Mutational analysis of a minibinder against a DUF2007 domain-containing protein

The target is a DUF2007 domain-containing protein from Acidimicrobiales.

Target sequence: MGWFARRKAAGVEHEEHEEPVVIDLGLQKGFEVEYQVSRLHELGLEVFLLAQSENPRLGDLFPKHCRLYVPPADVPRVRAELEAVGLL

Starting binder sequence: GLSFRDLAQLAFYAEAIRQVLRSPDLEDARDYLDEEKGHMESQGFQVEFRESNIREAYRARDPEEIARTLLRDHVDDEADYARIVADVRAEQ

Folding the sequences together gives this model.
Amino acid sequence: MGWFARRKAAGVEHEEHEEPVVIDLGLQKGFEVEYQVSRLHELGLEVFLLAQSENPRLGDLFPKHCRLYVPPADVPRVRAELEAVGLL
Amino acid sequence: GLSFRDLAQLAFYAEAIRQVLRSPDLEDARDYLDEEKGHMESQGFQVEFRESNIREAYRARDPEEIARTLLRDHVDDEADYARIVADVRAEQ
Repeated sequence: MGWFARRKAAGVEHEEHEEPVVIDLGLQKGFEVEYQVSRLHELGLEVFLLAQSENPRLGDLFPKHCRLYVPPADVPRVRAELEAVGLL
Repeated sequence: GLSFRDLAQLAFYAEAIRQVLRSPDLEDARDYLDEEKGHMESQGFQVEFRESNIREAYRARDPEEIARTLLRDHVDDEADYARIVADVRAEQ
């Protein structure tokens, strides 16, 4: 279920490339972003998180550079949800 | 064409290569890749970075060499390799 699986399952030749839109959240506490990503998934918004720590041994209390990959059609809703919780 | 999920997976692969490139030693490379694997798996992607591939990839200096070594068990399409490498180079 989800936007990105539908095209392949139908066997339709699809010339569109659904280039992800990247929303750069900057340095964030990883737990805060992961919680909000879970909420977005519960709303049916299929997004993927890249979280890059400066040192993997520093643990979750240190900020990570967070980028969110979002389908273009969902960008307005995702931005609204992130703004509502102060991550944008 | 590639789905959104497929494109995201290639972006995760590009990030793994960047982690190898930024690692000052092999131990850091392992730790960064373990973190990346966890991030990918928590989001529904299955991935395994074999130790022998990590060791070989760490010794390479070119993003394409690293990709072909690190991802040999996951990528077999030349267009996918090209996209991953282009992603890595765009951020350098």

All structures and effects on binding described here are computed, and none has been measured.

Phe45Lys, in a binder loop, is predicted to be strongly deleterious relative to the starting design, which is the first parent. Phe45 packs against Phe48 on a target strand, whereas the lysine only grazes that ring, and the binder shifts position. A flexible, charged side chain is probably a poor partner for this aromatic surface.

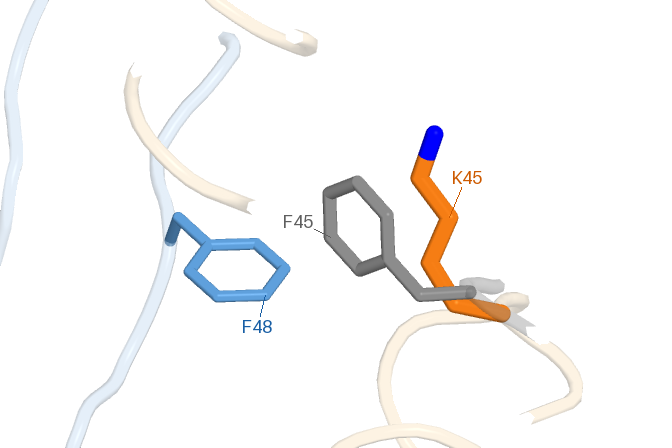
Phe45Lys beside target Phe48, with the old side chain in gray, the new one in orange and target residues in blue. Each close-up shows one of several predicted models, with close polar atoms joined by dashes; some don't hold up in repeat predictions, and the text doesn't count them.

With Arg5Val, in the binder's first helix, predicted binding is weaker. Both residues pack against target Phe48, so the contacts do not explain the decline, although the binder again settles in a different position. The parent is unchanged.

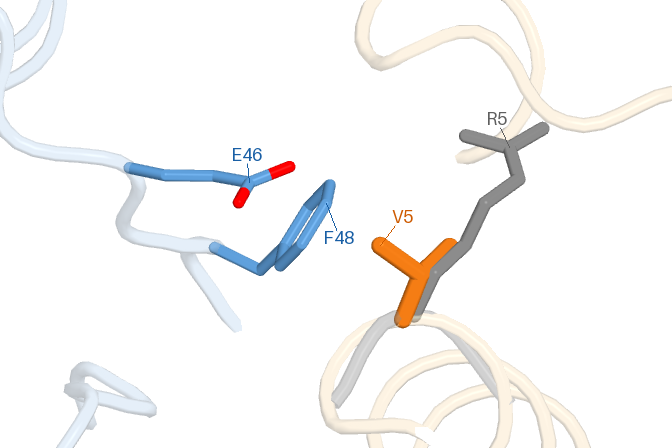
Arg5Val near target Glu46 and Phe48, with the old binder superimposed on the new pose.

Tyr32His, in the second helix, is predicted to be beneficial. Histidine keeps the packing against target Pro56 but, in this model, lacks the tyrosine's hydrogen bond to the backbone of target Glu54. The binder shifts, its Glu35 gains packing and a backbone hydrogen bond with target Ser53, and an unfavorable approach between binder Arg18 and target Arg67 disappears. The smaller polar ring may let the helix sit better against this target loop. This mutant becomes the parent.

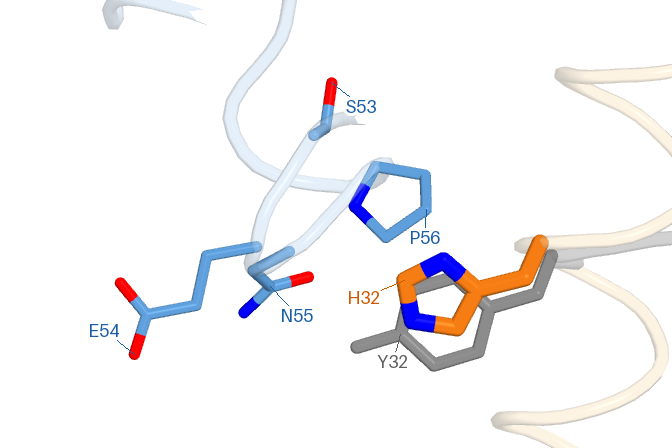
Tyr32His with target Ser53, Glu54, Asn55 and Pro56.

The combination of Leu7Ile, Gln9Gly and Phe45Leu is predicted to be strongly deleterious. In the first helix, Ile7 still packs against target Pro20, and Gly9 adds only a marginal contact with target Phe4. Leu45 retains contact with target Phe48 and reaches target Trp3, but binder Phe12 loses its packing on Phe48. Glycine may destabilize the helix, and leucine may be an inadequate substitute for the ring at position 45, but these effects cannot be separated. None of the mutations is kept.

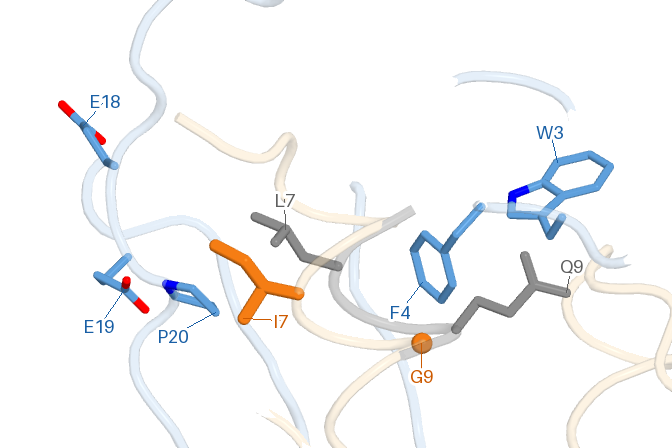
Leu7Ile and Gln9Gly with target Trp3, Phe4, Glu18, Glu19 and Pro20.

Gln43Asn, in the second helix, weakens predicted binding and is discarded. Asparagine preserves the hydrogen bond to the backbone of target Leu49 and the packing on target Phe48, but no longer packs against Leu49. Nearby, binder His39 loses its backbone hydrogen bonds to target Leu49 and Leu50. Shortening the amide side chain may disturb how this pair of binder residues meets the strand.

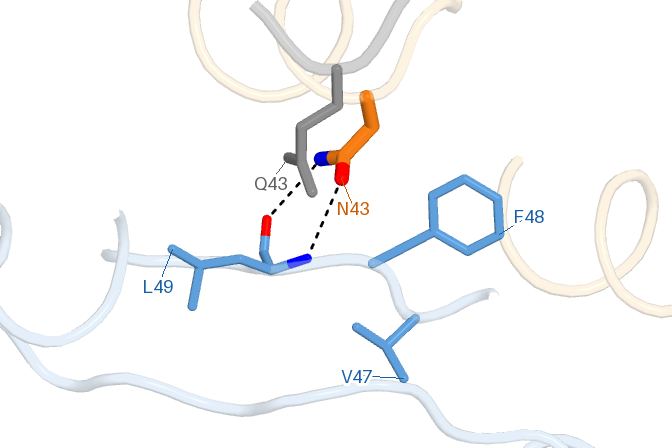
Gln43Asn beside target Val47, Phe48 and Leu49.

Arg5Pro is predicted to be neutral, so the parent stands. Proline maintains the packing against target Phe48 and adds contact with target Glu46. It is probably tolerated because position 5 lies near the start of the helix, where proline disrupts little backbone hydrogen bonding. Arginine is thus not essential here, though the contacts leave unclear why valine fares worse in the earlier background.

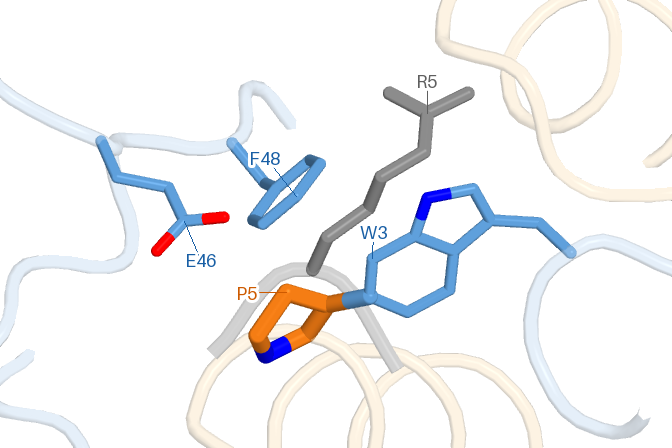
Arg5Pro with target Trp3, Glu46 and Phe48.

For His32Ile, predicted binding is much weaker, and histidine is retained. Isoleucine still packs against target Pro56, but binder Glu35 loses the contacts with target Ser53 that it gained with histidine, and binder Arg18 again approaches target Arg67. Packing on the proline is evidently not enough. Taken with the tyrosine result, this suggests that a compact polar ring fits better than either a larger ring or a branched hydrocarbon.

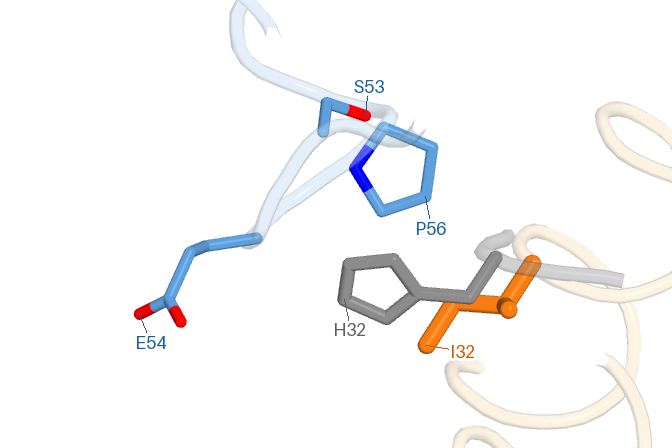
His32Ile with target Ser53, Glu54 and Pro56.

Together, Leu2Ile, Asp31Asn and Glu36His leave predicted binding essentially unchanged and are not adopted. Binder positions 2 and 36 make little or no target contact with either residue. In the second helix, Asn31 keeps the packing on target Pro56 but gives up the salt bridge and packing with target Arg57. That ion pair appears dispensable, unless the other mutations mask its loss.

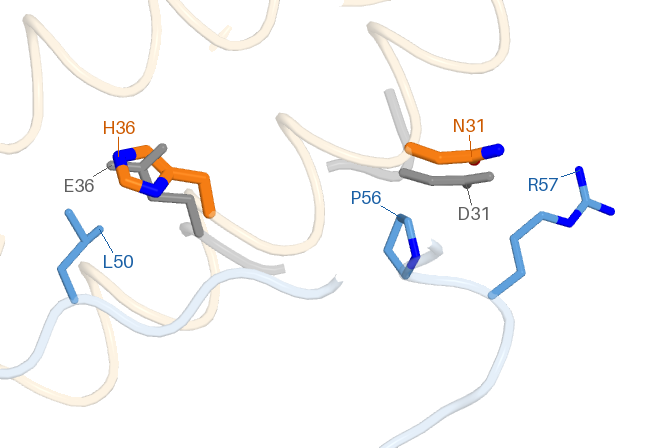
Asp31Asn and Glu36His with target Leu50, Pro56 and Arg57.

Asp6Glu, in the first helix, is predicted to be neutral. Neither acidic residue makes a persistent target contact, so an extra methylene has little to act on. Binder His39 loses a hydrogen bond to the backbone of target Leu50 without apparent cost, and the parent remains the same.

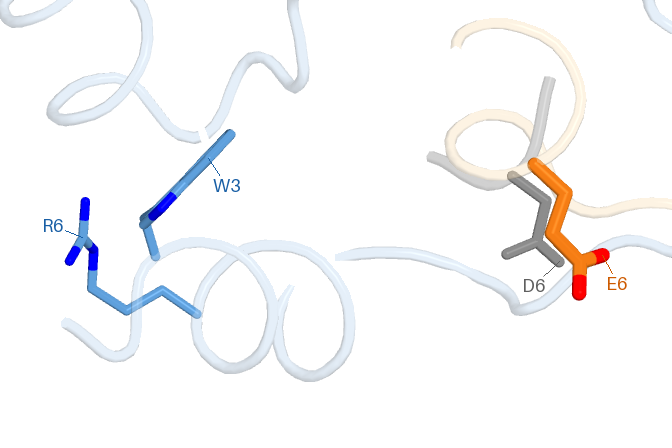
Asp6Glu near target Trp3 and Arg6.

Gln9Tyr is predicted to be deleterious and is not retained. The glutamine has no consistent partner, while tyrosine packs against Trp3 and Phe4 in the target's N-terminal helix. At the same time, binder Arg5 and Phe12 lose contact with target Phe48, and Phe12 also leaves target Leu49. The new aromatic contacts seem to come at the expense of more valuable packing on the strand.

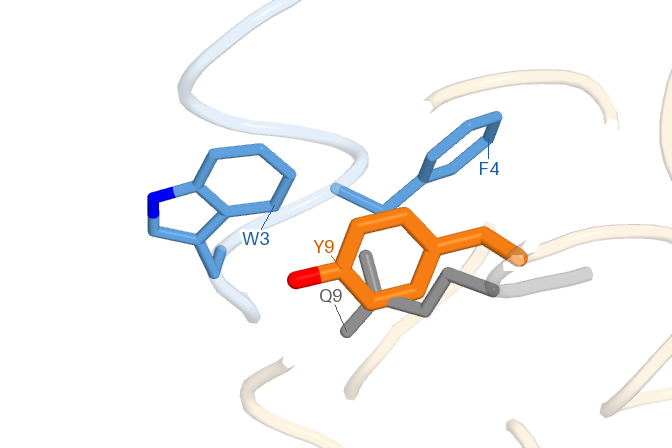
Gln9Tyr with target Trp3 and Phe4.

The mutant carrying Phe4Met, Glu35Tyr and His39Leu shows weaker predicted binding. In the first helix, Met4 contacts the same target residues as phenylalanine: Pro20, Glu46, Phe48, Tyr69, Val70 and Pro71. In the second, Tyr35 packs against target Lys64 but forfeits the salt bridge to it and the hydrogen bonds to target Ser53, while Leu39 cannot reproduce the histidine's hydrogen bonds to the target strand. The lost polar network at position 35 is a plausible cause, but no mutant tests it alone. The parent is kept.

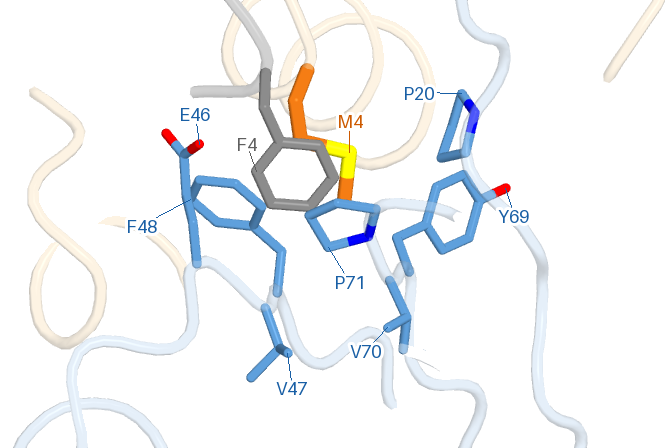
Phe4Met among target Pro20, Glu46, Val47, Phe48, Tyr69, Val70 and Pro71.

With Glu15Asn, in the first helix, the predicted effect is neutral and the parent carries on. Asparagine keeps the packing on target Leu50 and replaces the salt bridge to target Arg67 with a hydrogen bond. The hydrogen bond to target Gln52 passes to binder Gln19. A negative charge therefore seems unnecessary at this position.

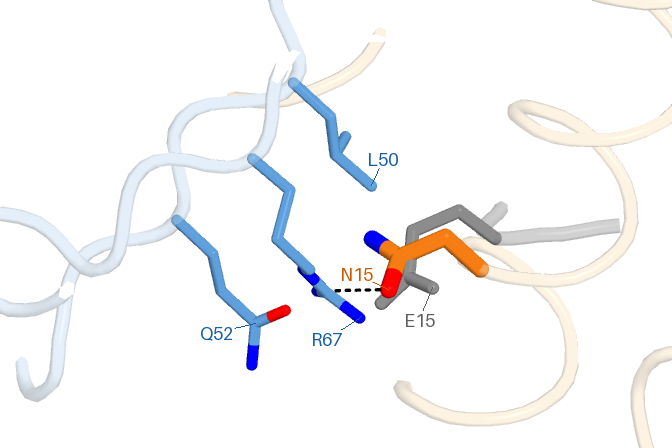
Glu15Asn with target Leu50, Gln52 and Arg67.

Glu91Lys, near the binder's C terminus, is predicted to be deleterious and is dropped. Neither the parent's glutamate nor the lysine has a stable target contact, although Glu91 pairs with target Arg67 in the starting design. Reversing the charge near that arginine may be unfavorable. The effect could also be indirect, since binder Arg5 and Phe12 lose packing on the target strand.

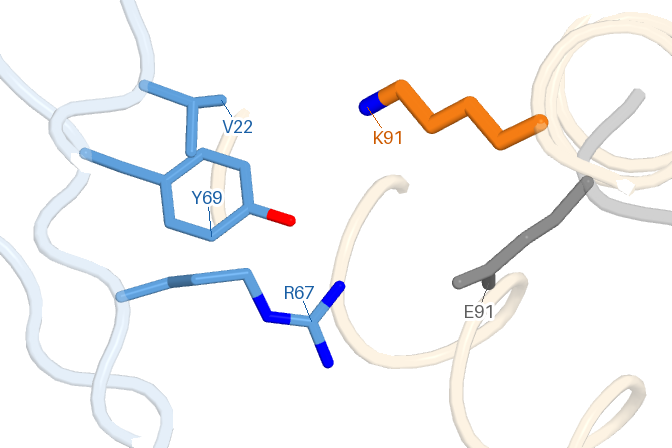
Glu91Lys near target Val22, Arg67 and Tyr69.

His39Ser, in the second helix, strengthens predicted binding. Histidine packs against target Leu49, Leu50 and Ala51 and hydrogen bonds to their backbone, whereas serine only brushes Leu49. Binder Glu27 gains packing on target Arg57, but the contacts do not readily account for the improvement. One possibility is that a bulky residue crowds the strand edge or is costly to bury there. The serine mutant is the new parent.

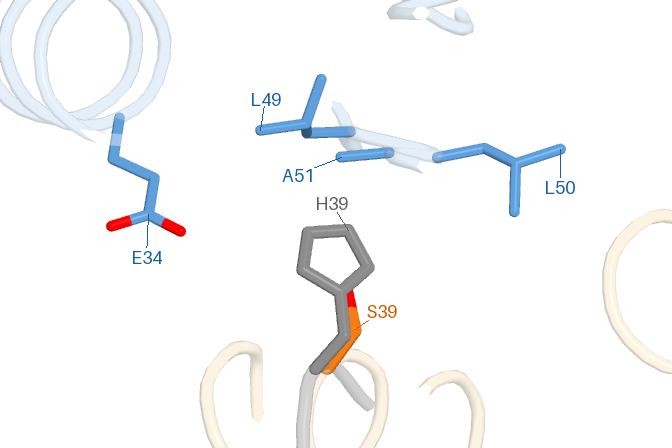
His39Ser with target Glu34, Leu49, Leu50 and Ala51.

Gln43Asn, now on the Ser39 background, is predicted to be neutral. As before, asparagine loses packing on target Leu49 while keeping the backbone hydrogen bond. This time binder Ser39 gains a hydrogen bond to the same residue, although binder Glu35 loses its salt bridge to target Lys64. The cost of the shorter amide thus appears to depend on its neighbor at position 39. Glutamine stays in the parent.

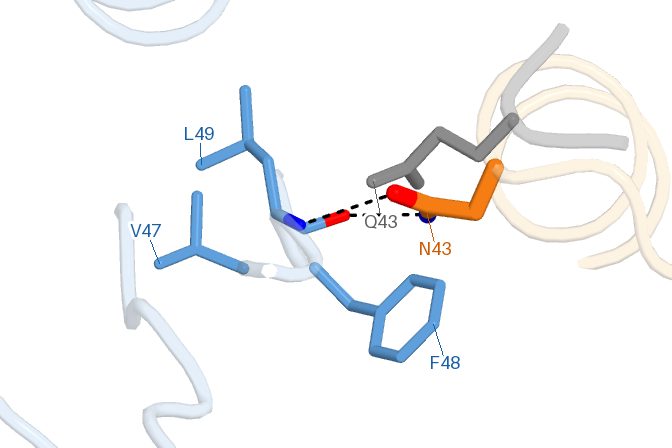
Gln43Asn on the Ser39 background, beside target Val47, Phe48 and Leu49.

His74Glu, in a binder loop, makes no appreciable difference to predicted binding and is not carried forward. Histidine has no lasting target contact in the parent, and the mutant forms a hydrogen bond to target Ala5. That bond joins the two backbones, so it makes no direct use of the new carboxylate.

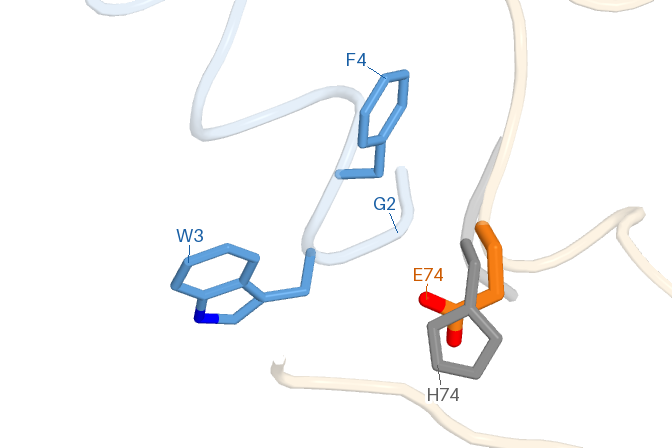
His74Glu near target Gly2, Trp3 and Phe4.

In combination, Glu15Ala, Asp31Ala and Asp87Tyr are predicted to be beneficial. Ala15 keeps the packing on target Leu50 but loses the polar contacts with target Gln52 and Arg67, and Ala31 gives up the salt bridge to target Arg57. In the binder's last helix, Tyr87 packs against and hydrogen bonds to target Glu19, where aspartate had no regular partner. The gain may reflect this new contact, the removal of negative charge near an acidic target loop, or alanine's preference for helices. No mutation can be credited individually, and all three are kept.

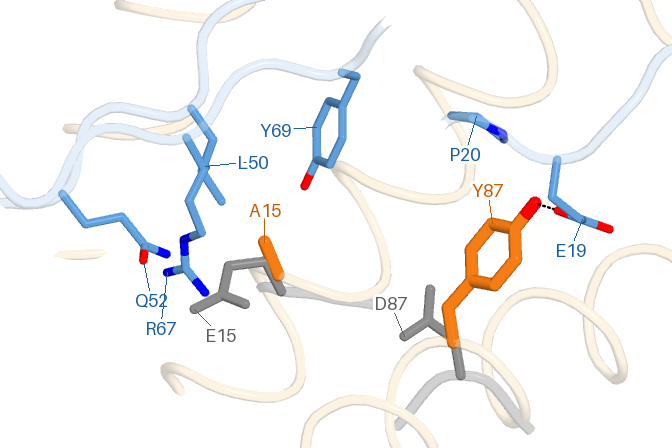
Glu15Ala and Asp87Tyr with target Glu19, Pro20, Leu50, Gln52, Arg67 and Tyr69.

This mutant is the best design overall, combining Glu15Ala, Asp31Ala, Tyr32His, His39Ser and Asp87Tyr. Its interface is modelled with confidence, and its predicted binding is much stronger than that of the starting design.

Final binder sequence: GLSFRDLAQLAFYAAAIRQVLRSPDLEDARAHLDEEKGSMESQGFQVEFRESNIREAYRARDPEEIARTLLRDHVDDEADYARIVAYVRAEQ

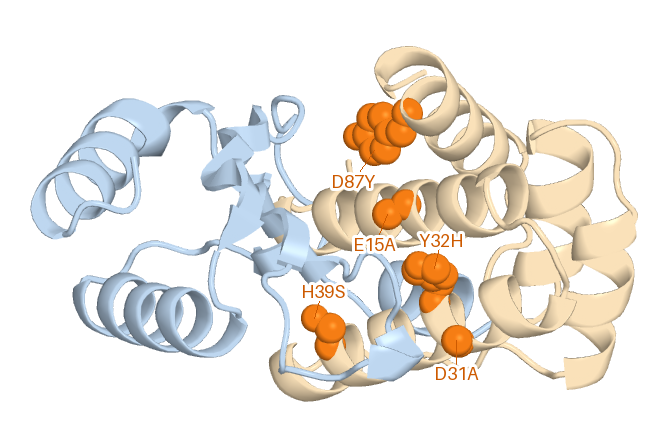
The final complex, with the target in pale blue, the binder in pale orange and side chains that differ from the start as orange spheres.

The predictions favor a binder that covers target Phe48, Leu49, Leu50 and Tyr69 with nonpolar side chains. Binder Phe4, Ala8, Ala11, Phe12 and Phe45 provide this cover, although only position 45 is tested by a single mutation. At the strand edge, the preferred arrangement is a small serine at binder position 39 and an amide at 43 that bonds to the target backbone. Around target Ser53 to Pro56, the models favor histidine at binder position 32, which in the final complex also bonds to the loop backbone, alongside Glu35 bridging target Ser53 and Lys64. Alanines at binder positions 15 and 31 and a tyrosine at 87 facing target Glu19 are favored as a set.

The predictions disfavor lysine at binder positions 45 and 91, isoleucine at 32, valine at 5 and tyrosine at 9. Salt bridges from binder positions 15 and 31 appear expendable, and added contacts with the target's N-terminal helix are unlikely to help if they displace packing on Phe48.